The target is a DUF302 domain-containing protein from Tepidibacillus.

Target sequence: MKHFEYVVPSNKGFEQTIEAIDAELKKIAFKIVARIDIHNNILNKGYDFKKKVSVLEVCNAGEAYEILSLGNEVSIFLPCKITVTEEDGNVNIRMPRPTFLLNQYEKEEWNKTADHVESLMINVMDEAAK

Starting minibinder sequence: SMRELERLSRELYLLMLERQKSAGEAGRKVARNFAAIVARAMAAENMEEYEALKAEMARMITDAELRGLLDRFDAVYREIPRQ

Predicted complex (target, then binder):
Amino acid sequence: MKHFEYVVPSNKGFEQTIEAIDAELKKIAFKIVARIDIHNNILNKGYDFKKKVSVLEVCNAGEAYEILSLGNEVSIFLPCKITVTEEDGNVNIRMPRPTFLLNQYEKEEWNKTADHVESLMINVMDEAAK
Amino acid sequence: SMRELERLSRELYLLMLERQKSAGEAGRKVARNFAAIVARAMAAENMEEYEALKAEMARMITDAELRGLLDRFDAVYREIPRQ
């Protein structure tokens, strides 16, 4: 098990999981600002693909404002990314840990912000997966 | 201001996490749940919802420093005009 990601299996179907994530994010003023259904892109090109893979780009304007005010280099990790996958009836939610991504810069304010955001997203993922 | 409220929410989380440090993963889970309640309070659409969430925060607080931060959070929240 690698510390760079958080993973939780979902007890819901694929689309129901995404809907639950959206509902939990709204409770804390986060939004899904983009959704990319990678499996559709693959299928549209004629490949035989038996999985579902969605990428959810998740943002809170206040959090983005705070972190980008500290420096532009973190822009490569924004917005926060949550993925939902389905294979053989198994649905999983994954996220790269903000603490892993941002602690590389060794800045206390970024470490604090990353820890806080990661905590909020883990709660979203855990609640959505129930 | 909204910026001050966001700072206080982060401070509330970090202090709760510190208080839960010796409890390991269980303590981290308590701090995560607390942060979620604080974030929901910031996003509340009316005072009834806010007061309920503040009461949940208060029930989780066991020391004076956290209570002082909550009081500051509450004061700042009440200063922000409703939309």
């Amino acid at each position: 098990m690698k510390h760079f990601e958080y993973v939780v299996p979902s007890n819901k179907g694929f689309e129901q999981t995404i809907e639950a994530i959206d509902a939990e994010l709204k409770k804390i003023a986060f939004k899904i600002v983009a959704r990319i259904d990678i499996h559709n892109n693959i299928l549209n090109k004629g490949y035989d693909f038996k999985k579902k893979v969605s990428v959810l780009e998740v943002c809170n304007a206040g959090e983005a404002y705070e972190i980008l005010s500290l420096g532009n280099e973190v822009s490569i990790f924004l917005p926060c990314k949550i993925t939902v996958t389905e294979e053989d009836g198994n649905v999983n939610i994954r996220m790269p840990r903000p603490t892993f991504l941002l602690n590389q810069y060794e800045k206390e304010e970024w470490n604090k912000t990353a820890d806080h955001v990661e905590s909020l997203m883990i709660n979203v993922m855990d609640e959505a997966a129930k | 201001s909204m910026r001050e409220l966001e700072r206080l929410s982060r401070e509330l989380y970090l202090l709760m996490l510190e208080r839960q440090k010796s409890a390991g993963e269980a303590g981290r889970k308590v701090a995560r749940n607390f942060a979620a309640i604080v974030a929901r309070a910031m996003a509340a659409e009316n005072m009834e919802e806010y007061e309920a969430l503040k009461a949940e925060m208060a029930r989780m607080i066991t020391d004076a420093e956290l209570r002082g931060l909550l009081d500051r959070f509450d004061a700042v929240y009440r200063e922000i005009p409703r939309q």

All structures and binding effects here are computed predictions, not laboratory measurements.

## Step 1: E11D+R28E+I37L

The predicted summary for E11D+R28E+I37L is a neutral change. On binder helix 2, R28 forms a salt bridge with target D115, which the negatively charged E28 cannot keep. Binder positions 11 and 37 have no lasting contact with the target before or after. Binder R10 gains a hydrogen bond to target T113, so either the lost bridge matters little or its loss is offset. The starting design remains the incumbent, the best design so far and the base for the next step.

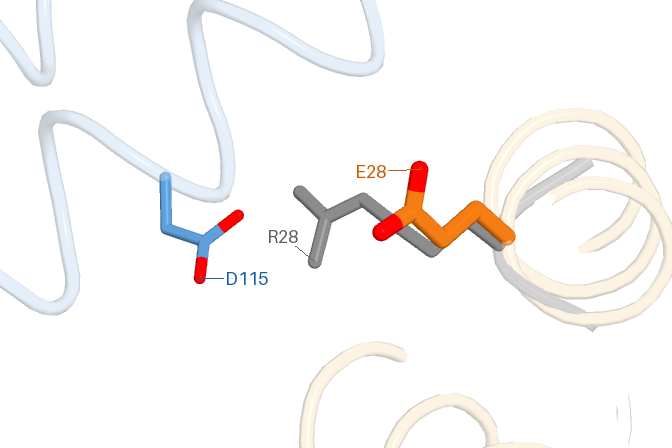
Binder mutation R28E is shown near target D115, with the old side chain in gray, the new one in orange and target residues in blue. Here and below, any dashes link polar atoms that lie close in one sampled model; the discussion ignores those that don't recur across predictions.

## Step 2: R10H

If the binder undergoes R10H, its complex with the target is expected to form less readily. From binder helix 1, R10 makes a salt bridge with target E109 and lies against K112 and H116. Histidine keeps the H116 contact and hydrogen-bonds to target E63 and H116, but loses E109 and K112. The new bonds apparently cannot replace arginine's reach and positive charge. The mutation is dropped.

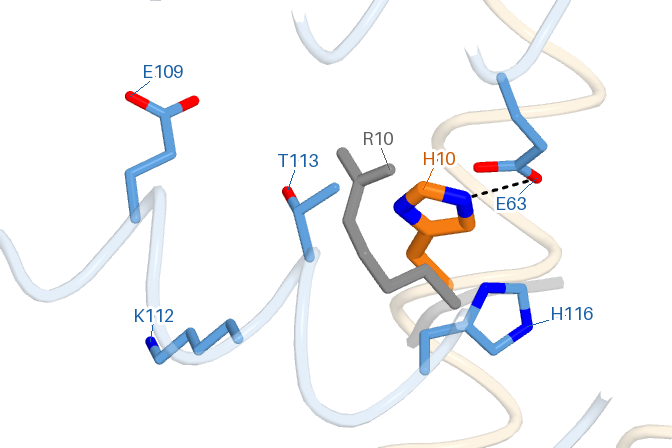
Binder R10H is shown with target E63, E109, K112, T113 and H116.

## Step 3: L17K

Predicted binding to the target, given L17K, rises. L17, on binder helix 1, only grazes target D115 and offers nothing to its carboxylate. Lysine rests against D115 and forms a salt bridge with it. Putting a positive charge beside this acidic residue is the likely source of the gain. The L17K design becomes the incumbent.

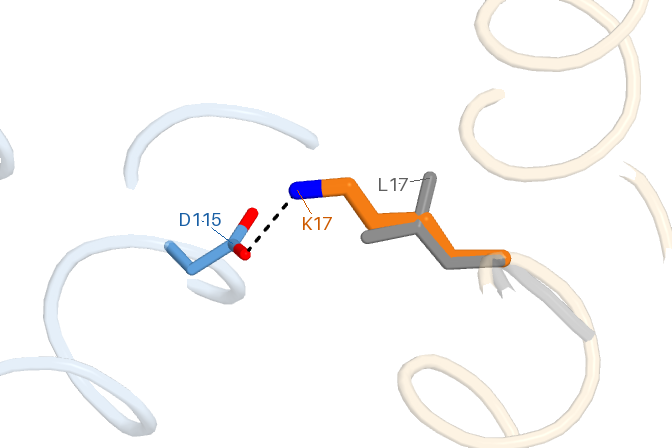
Binder L17K is shown beside target D115.

## Step 4: E6R+A58E+T62V

The computed outcome of E6R+A58E+T62V for engagement of the target is an improvement. E6, on binder helix 1, touches target G62 but holds a negative charge close to target E66. R6 keeps the G62 contact, adds one with E63 and turns the repulsion into a salt bridge with E66. Binder R3 meanwhile loses contact with target Y65.

Binder positions 58, in helix 3, and 62, in a loop, stay out of the interface. The charge reversal is thus the most plausible cause, though this step alone cannot separate the mutations. All three join L17K in the new incumbent.

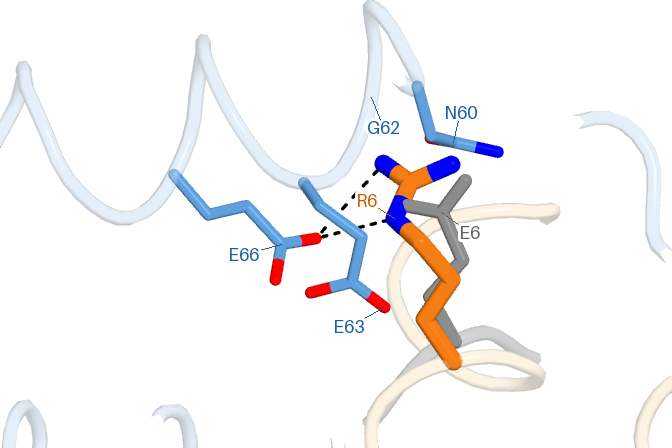
Binder E6R is shown with target N60, G62, E63 and E66.

## Step 5: N33R+I37L+P81A

Following N33R+I37L+P81A, the binder is predicted to hold the target about as tightly as the incumbent does. N33, on binder helix 2, just brushes target N123, and the longer arginine finds no stable partner. Binder positions 37, in the same helix, and 81, in a loop, do not engage the target in either form. Little changes at the interface, and the incumbent stays.

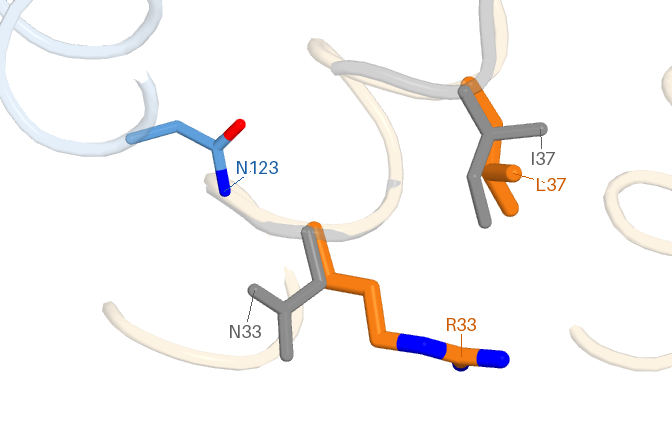
Binder N33R and I37L are shown with target N123.

## Step 6: M42Q+N46S+A64G

In summary, M42Q+N46S+A64G is predicted to be neutral. These binder positions lie in helix 2, a loop and helix 4, respectively, and none has a persistent contact with the target before or after. Glycine generally makes a helix less stable than alanine does, but no net cost shows here. The mutations are not kept.

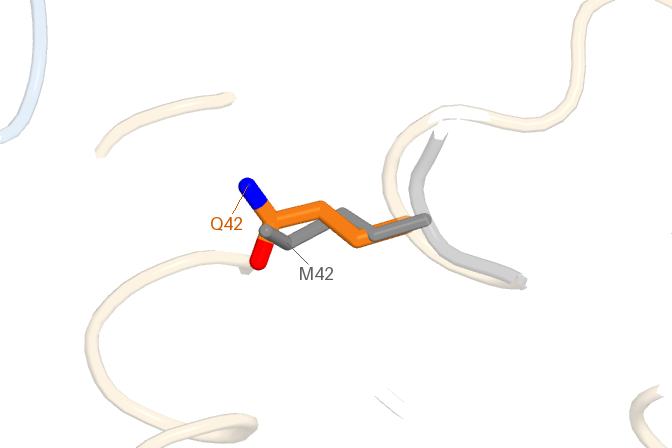
Binder M42Q is shown, with no target residue close enough to draw.

## Step 7: G68S

If the binder undergoes G68S, the modelled complex forms about as readily. Position 68 is in binder helix 4, away from the target. Serine adds a hydroxyl group, but the target offers it no partner there. The incumbent keeps G68.

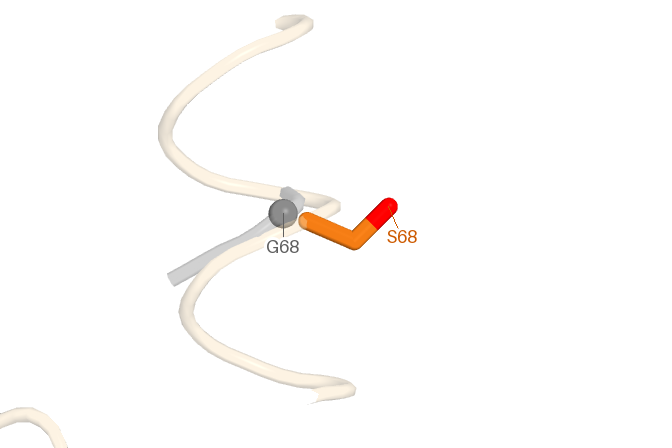
Binder G68S is shown, with no target residue in range.

## Step 8: A35E

Binding to the target, given A35E, is predicted to drop sharply. A35, on binder helix 2, lightly touches target H116, S119 and L120. With glutamate there, the binder has no reliably predicted placement on the target, so new contacts cannot be described. A likely explanation is that alanine's methyl group fits a tight space with no room for a longer, charged side chain. Faint contacts do not mean that a position is free to vary. The incumbent keeps A35.

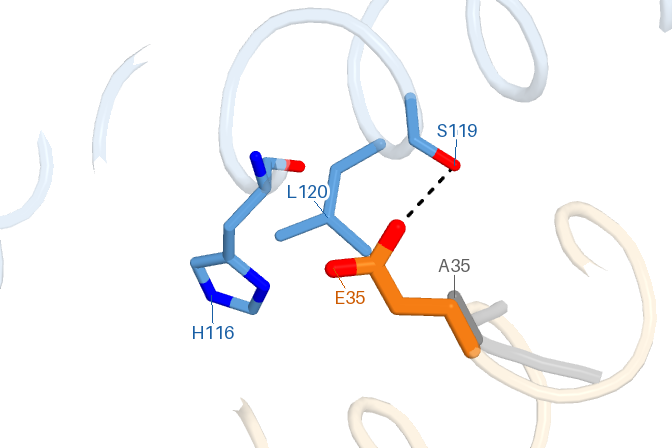
Binder A35E is shown with target H116, S119 and L120.

## Step 9: R6H+S9R+A35Y

The predicted outcome of R6H+S9R+A35Y for engagement of the target is a large loss. In the incumbent, binder R6 bridges to target E66, S9 on helix 1 grazes target H116, and A35 sits by H116, S119 and L120. The variant's position on the target is too uncertain to assign contacts.

Histidine is mostly uncharged and would probably give up the salt bridge, while R9 and Y35 add bulk where small residues face the target. Crowding at position 35 would fit both this result and step 8, but no single mutation can be blamed. None is carried forward.

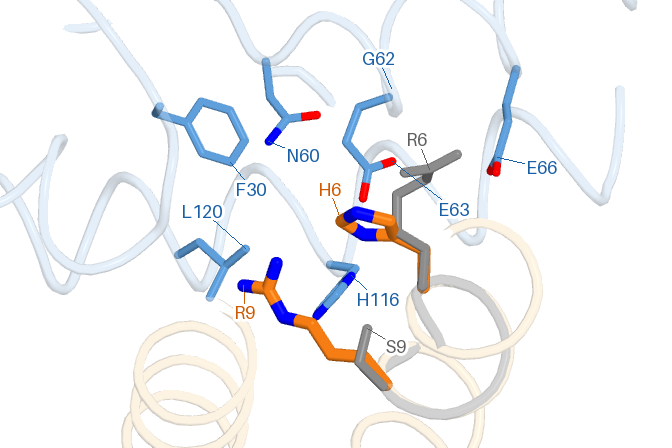
Binder R6H and S9R are shown with the variant laid onto the earlier design's pose, alongside target F30, N60, G62, E63, E66, H116 and L120.

## Step 10: R6V

Following R6V, the binder is expected to bind the target less tightly. Short, uncharged valine only skims target G62, E63 and E66, so arginine's close contacts and salt bridge are lost. Binder R7 takes up a salt bridge with E66 and binder R3 returns to target Y65, but these do not make up the difference. This suggests that the acidic patch is best served by a long, positive side chain at position 6 itself. R6 stays.

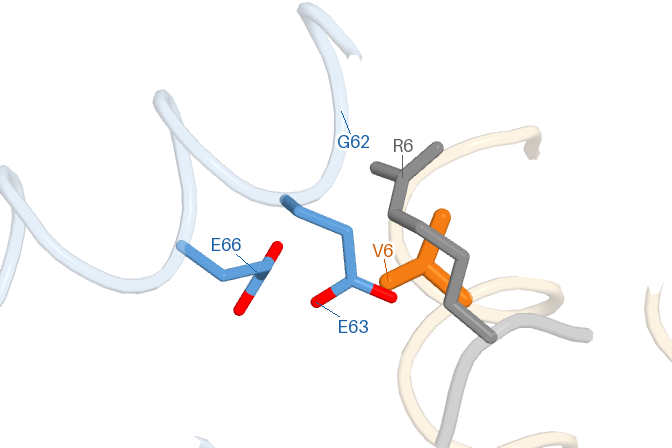
Binder R6V is shown with target G62, E63 and E66.

## Step 11: V30A

The computed summary for V30A is a neutral change. Although V30 belongs to binder helix 2, which meets the target, it makes no sustained contact itself, and neither does alanine. Trimming it removes nothing from the interface. The incumbent is unchanged.

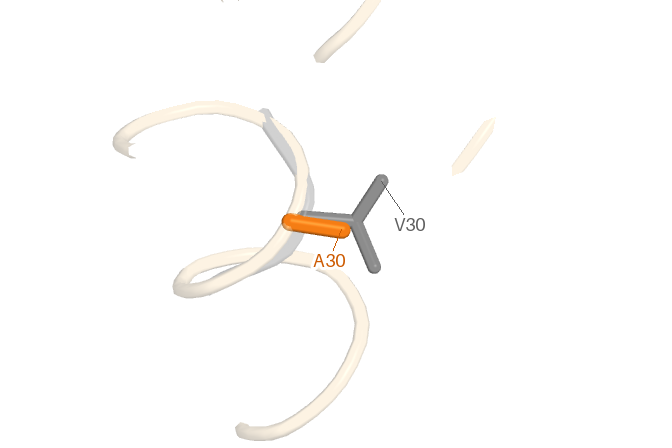
Binder V30A is shown, with no target residue near enough to include.

## Step 12: I37L

If the binder undergoes I37L alone, the complex is predicted to form about as readily. This helix 2 mutation exchanges hydrophobic side chains of the same size, and neither engages the target. The result agrees with steps 1 and 5, where I37L comes with other mutations. The incumbent keeps I37.

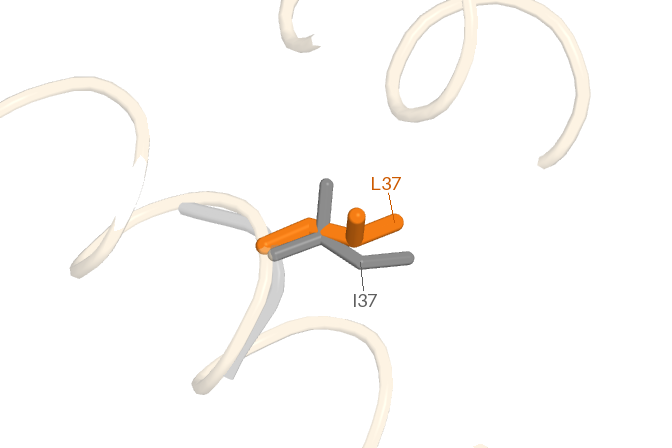
Binder I37L is shown, with no target residue close enough to draw.

## Step 13: R6E

Modelled binding to the target, given R6E, drops. The restored glutamate still touches target G62, but loses E63 and replaces the salt bridge with a like charge next to E66. Binder R3 regains target Y65, which does not compensate.

Because binder E58 and V62 are still present, this reversal isolates position 6 and supports crediting R6 for the gain in step 4. The incumbent keeps its arginine.

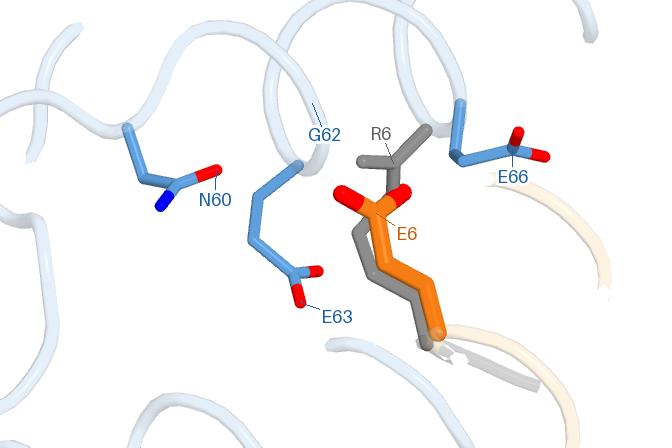
Binder R6E is shown with target N60, G62, E63 and E66.

## Step 14: K21R

The expected outcome of K21R for engagement of the target is essentially no change. Position 21 lies one turn beyond K17 on binder helix 1, and neither lysine nor arginine holds a contact with the target from there. The swap also preserves the positive charge. It is not adopted.

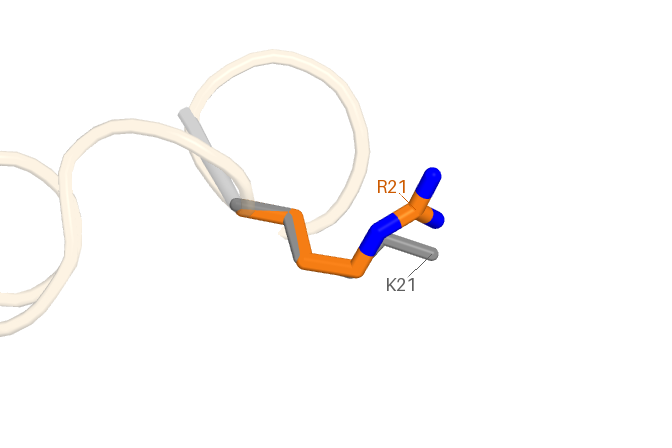
Binder K21R is shown, with no target residue in range.

## Step 15: R10H+R32V+R40Y

Following R10H+R32V+R40Y, the binder is predicted to bind the target much less tightly. In the incumbent, binder R10 lies against target K112 and H116, no longer with a steady bridge to E109. H10 hydrogen-bonds to target E63 and H116 and touches T113, but again loses K112.

On binder helix 2, R32 rests along target S119 and I122, whereas the shorter valine only brushes S119 and N123. Y40 keeps the contact R40 has with target K27, adds I28 and hydrogen-bonds to N123. Elsewhere, binder Y13 gains a hydrogen bond to target S119, and binder A43 loses target I28.

The new hydrogen bonds come with an overall loss, perhaps because contact along the long arginine side chains matters more. R10H is unfavorable alone in step 2, but the shares of R32V and R40Y are unknown. The incumbent stays.

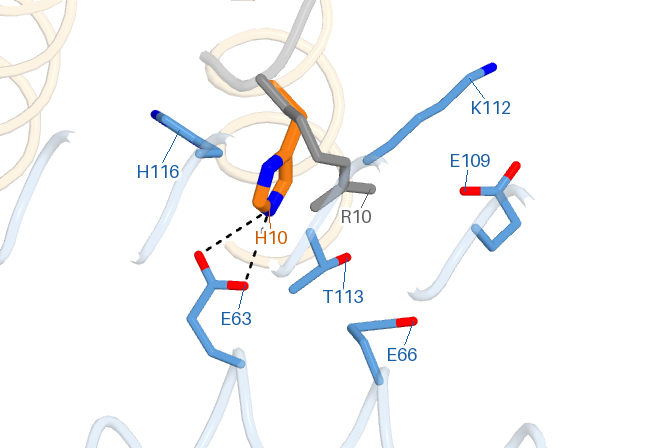
Binder R10H is shown with target E63, E66, E109, K112, T113 and H116.

## Step 16: A23R

In summary, A23R is predicted to be neutral. Neither alanine nor arginine at this position on binder helix 1 settles against the target. Unlike the charges at binder positions 6 and 17, this one finds no acidic partner on the target, which may be why it brings no gain. The incumbent keeps A23.

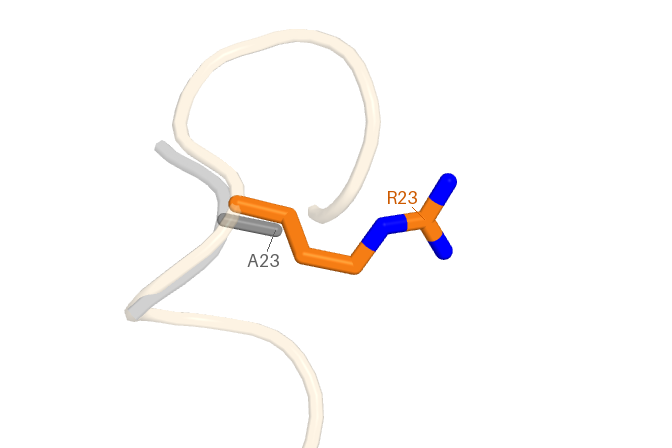
Binder A23R is shown, with no target residue near enough to include.

## Step 17: R3A+R6H+R10H

If the binder undergoes R3A+R6H+R10H, the complex is expected to form far less readily. All three arginines are on binder helix 1. R3 only grazes target E66 in the incumbent, and A3 sits against Y65 instead. H6 touches target G62 and E66 but loses E63 and the salt bridge. H10 hydrogen-bonds to target E63 and H116 and touches E66 and T113, while giving up K112. Binder A36 also loses target N123.

Stripping positive charge from the helix that faces target E63 and E66 probably accounts for much of the loss, although the mutations cannot be weighed separately. They are not kept.

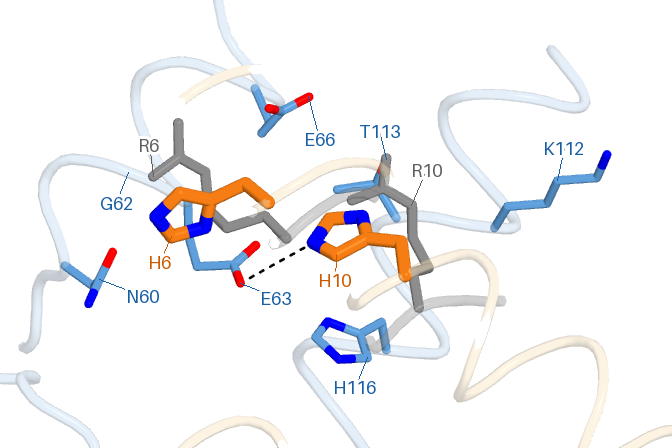
Binder R10H and R6H are shown with target N60, G62, E63, E66, K112, T113 and H116.

## The final design

The best design is the incumbent from step 4, carrying E6R+L17K+A58E+T62V. It is predicted to bind far better than the starting design, with a confidently modelled interface.

Final sequence: SMRELRRLSRELYLLMKERQKSAGEAGRKVARNFAAIVARAMAAENMEEYEALKAEMERMIVDAELRGLLDRFDAVYREIPRQ

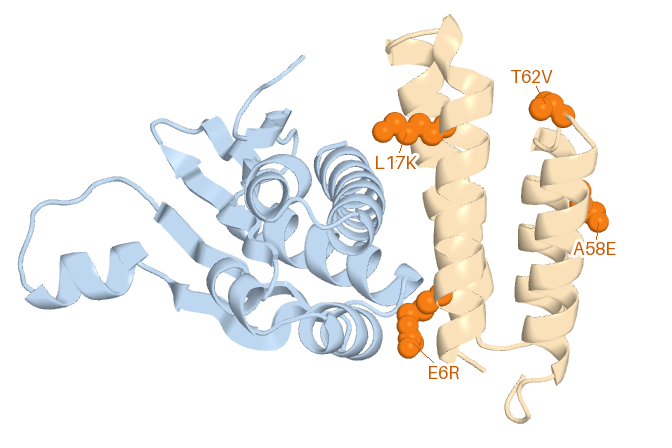
The whole final complex is shown with the target in pale blue, the binder in pale orange and side chains that differ from the start as orange spheres.

## What the target wants

On binder helix 1, the predictions favor long, positive side chains placed where they reach the target's acidic residues. R6 meets target G62 and E63 and bridges to E66, outperforming both valine and glutamate. K17 bridges to target D115 and outperforms leucine. Between them, arginine is preferred to histidine at position 10, against target K112 and H116. Binder Y13 hydrogen-bonds to target D115 and lies against H116 and S119, and binder L14 meets K112, though neither is varied here.

On binder helix 2, the predictions favor keeping position 35 small, with alanine facing target H116, S119 and L120. Other binder alanines fit against the target too: A36 at N123, A39 at I28 and L120, and A43 at I28. Binder R32 lies along target S119 and I122, and R40 along K27. These alanines are unvaried and the arginines change only in combination, so their individual importance is less certain.

The predictions argue against a negative charge near target E66, shorter replacements for binder R6 or R10, and a large or charged residue at binder position 35. Mutations away from the interface show no clear benefit, and extra hydrogen bonds do not appear to repay the loss of a well-placed arginine.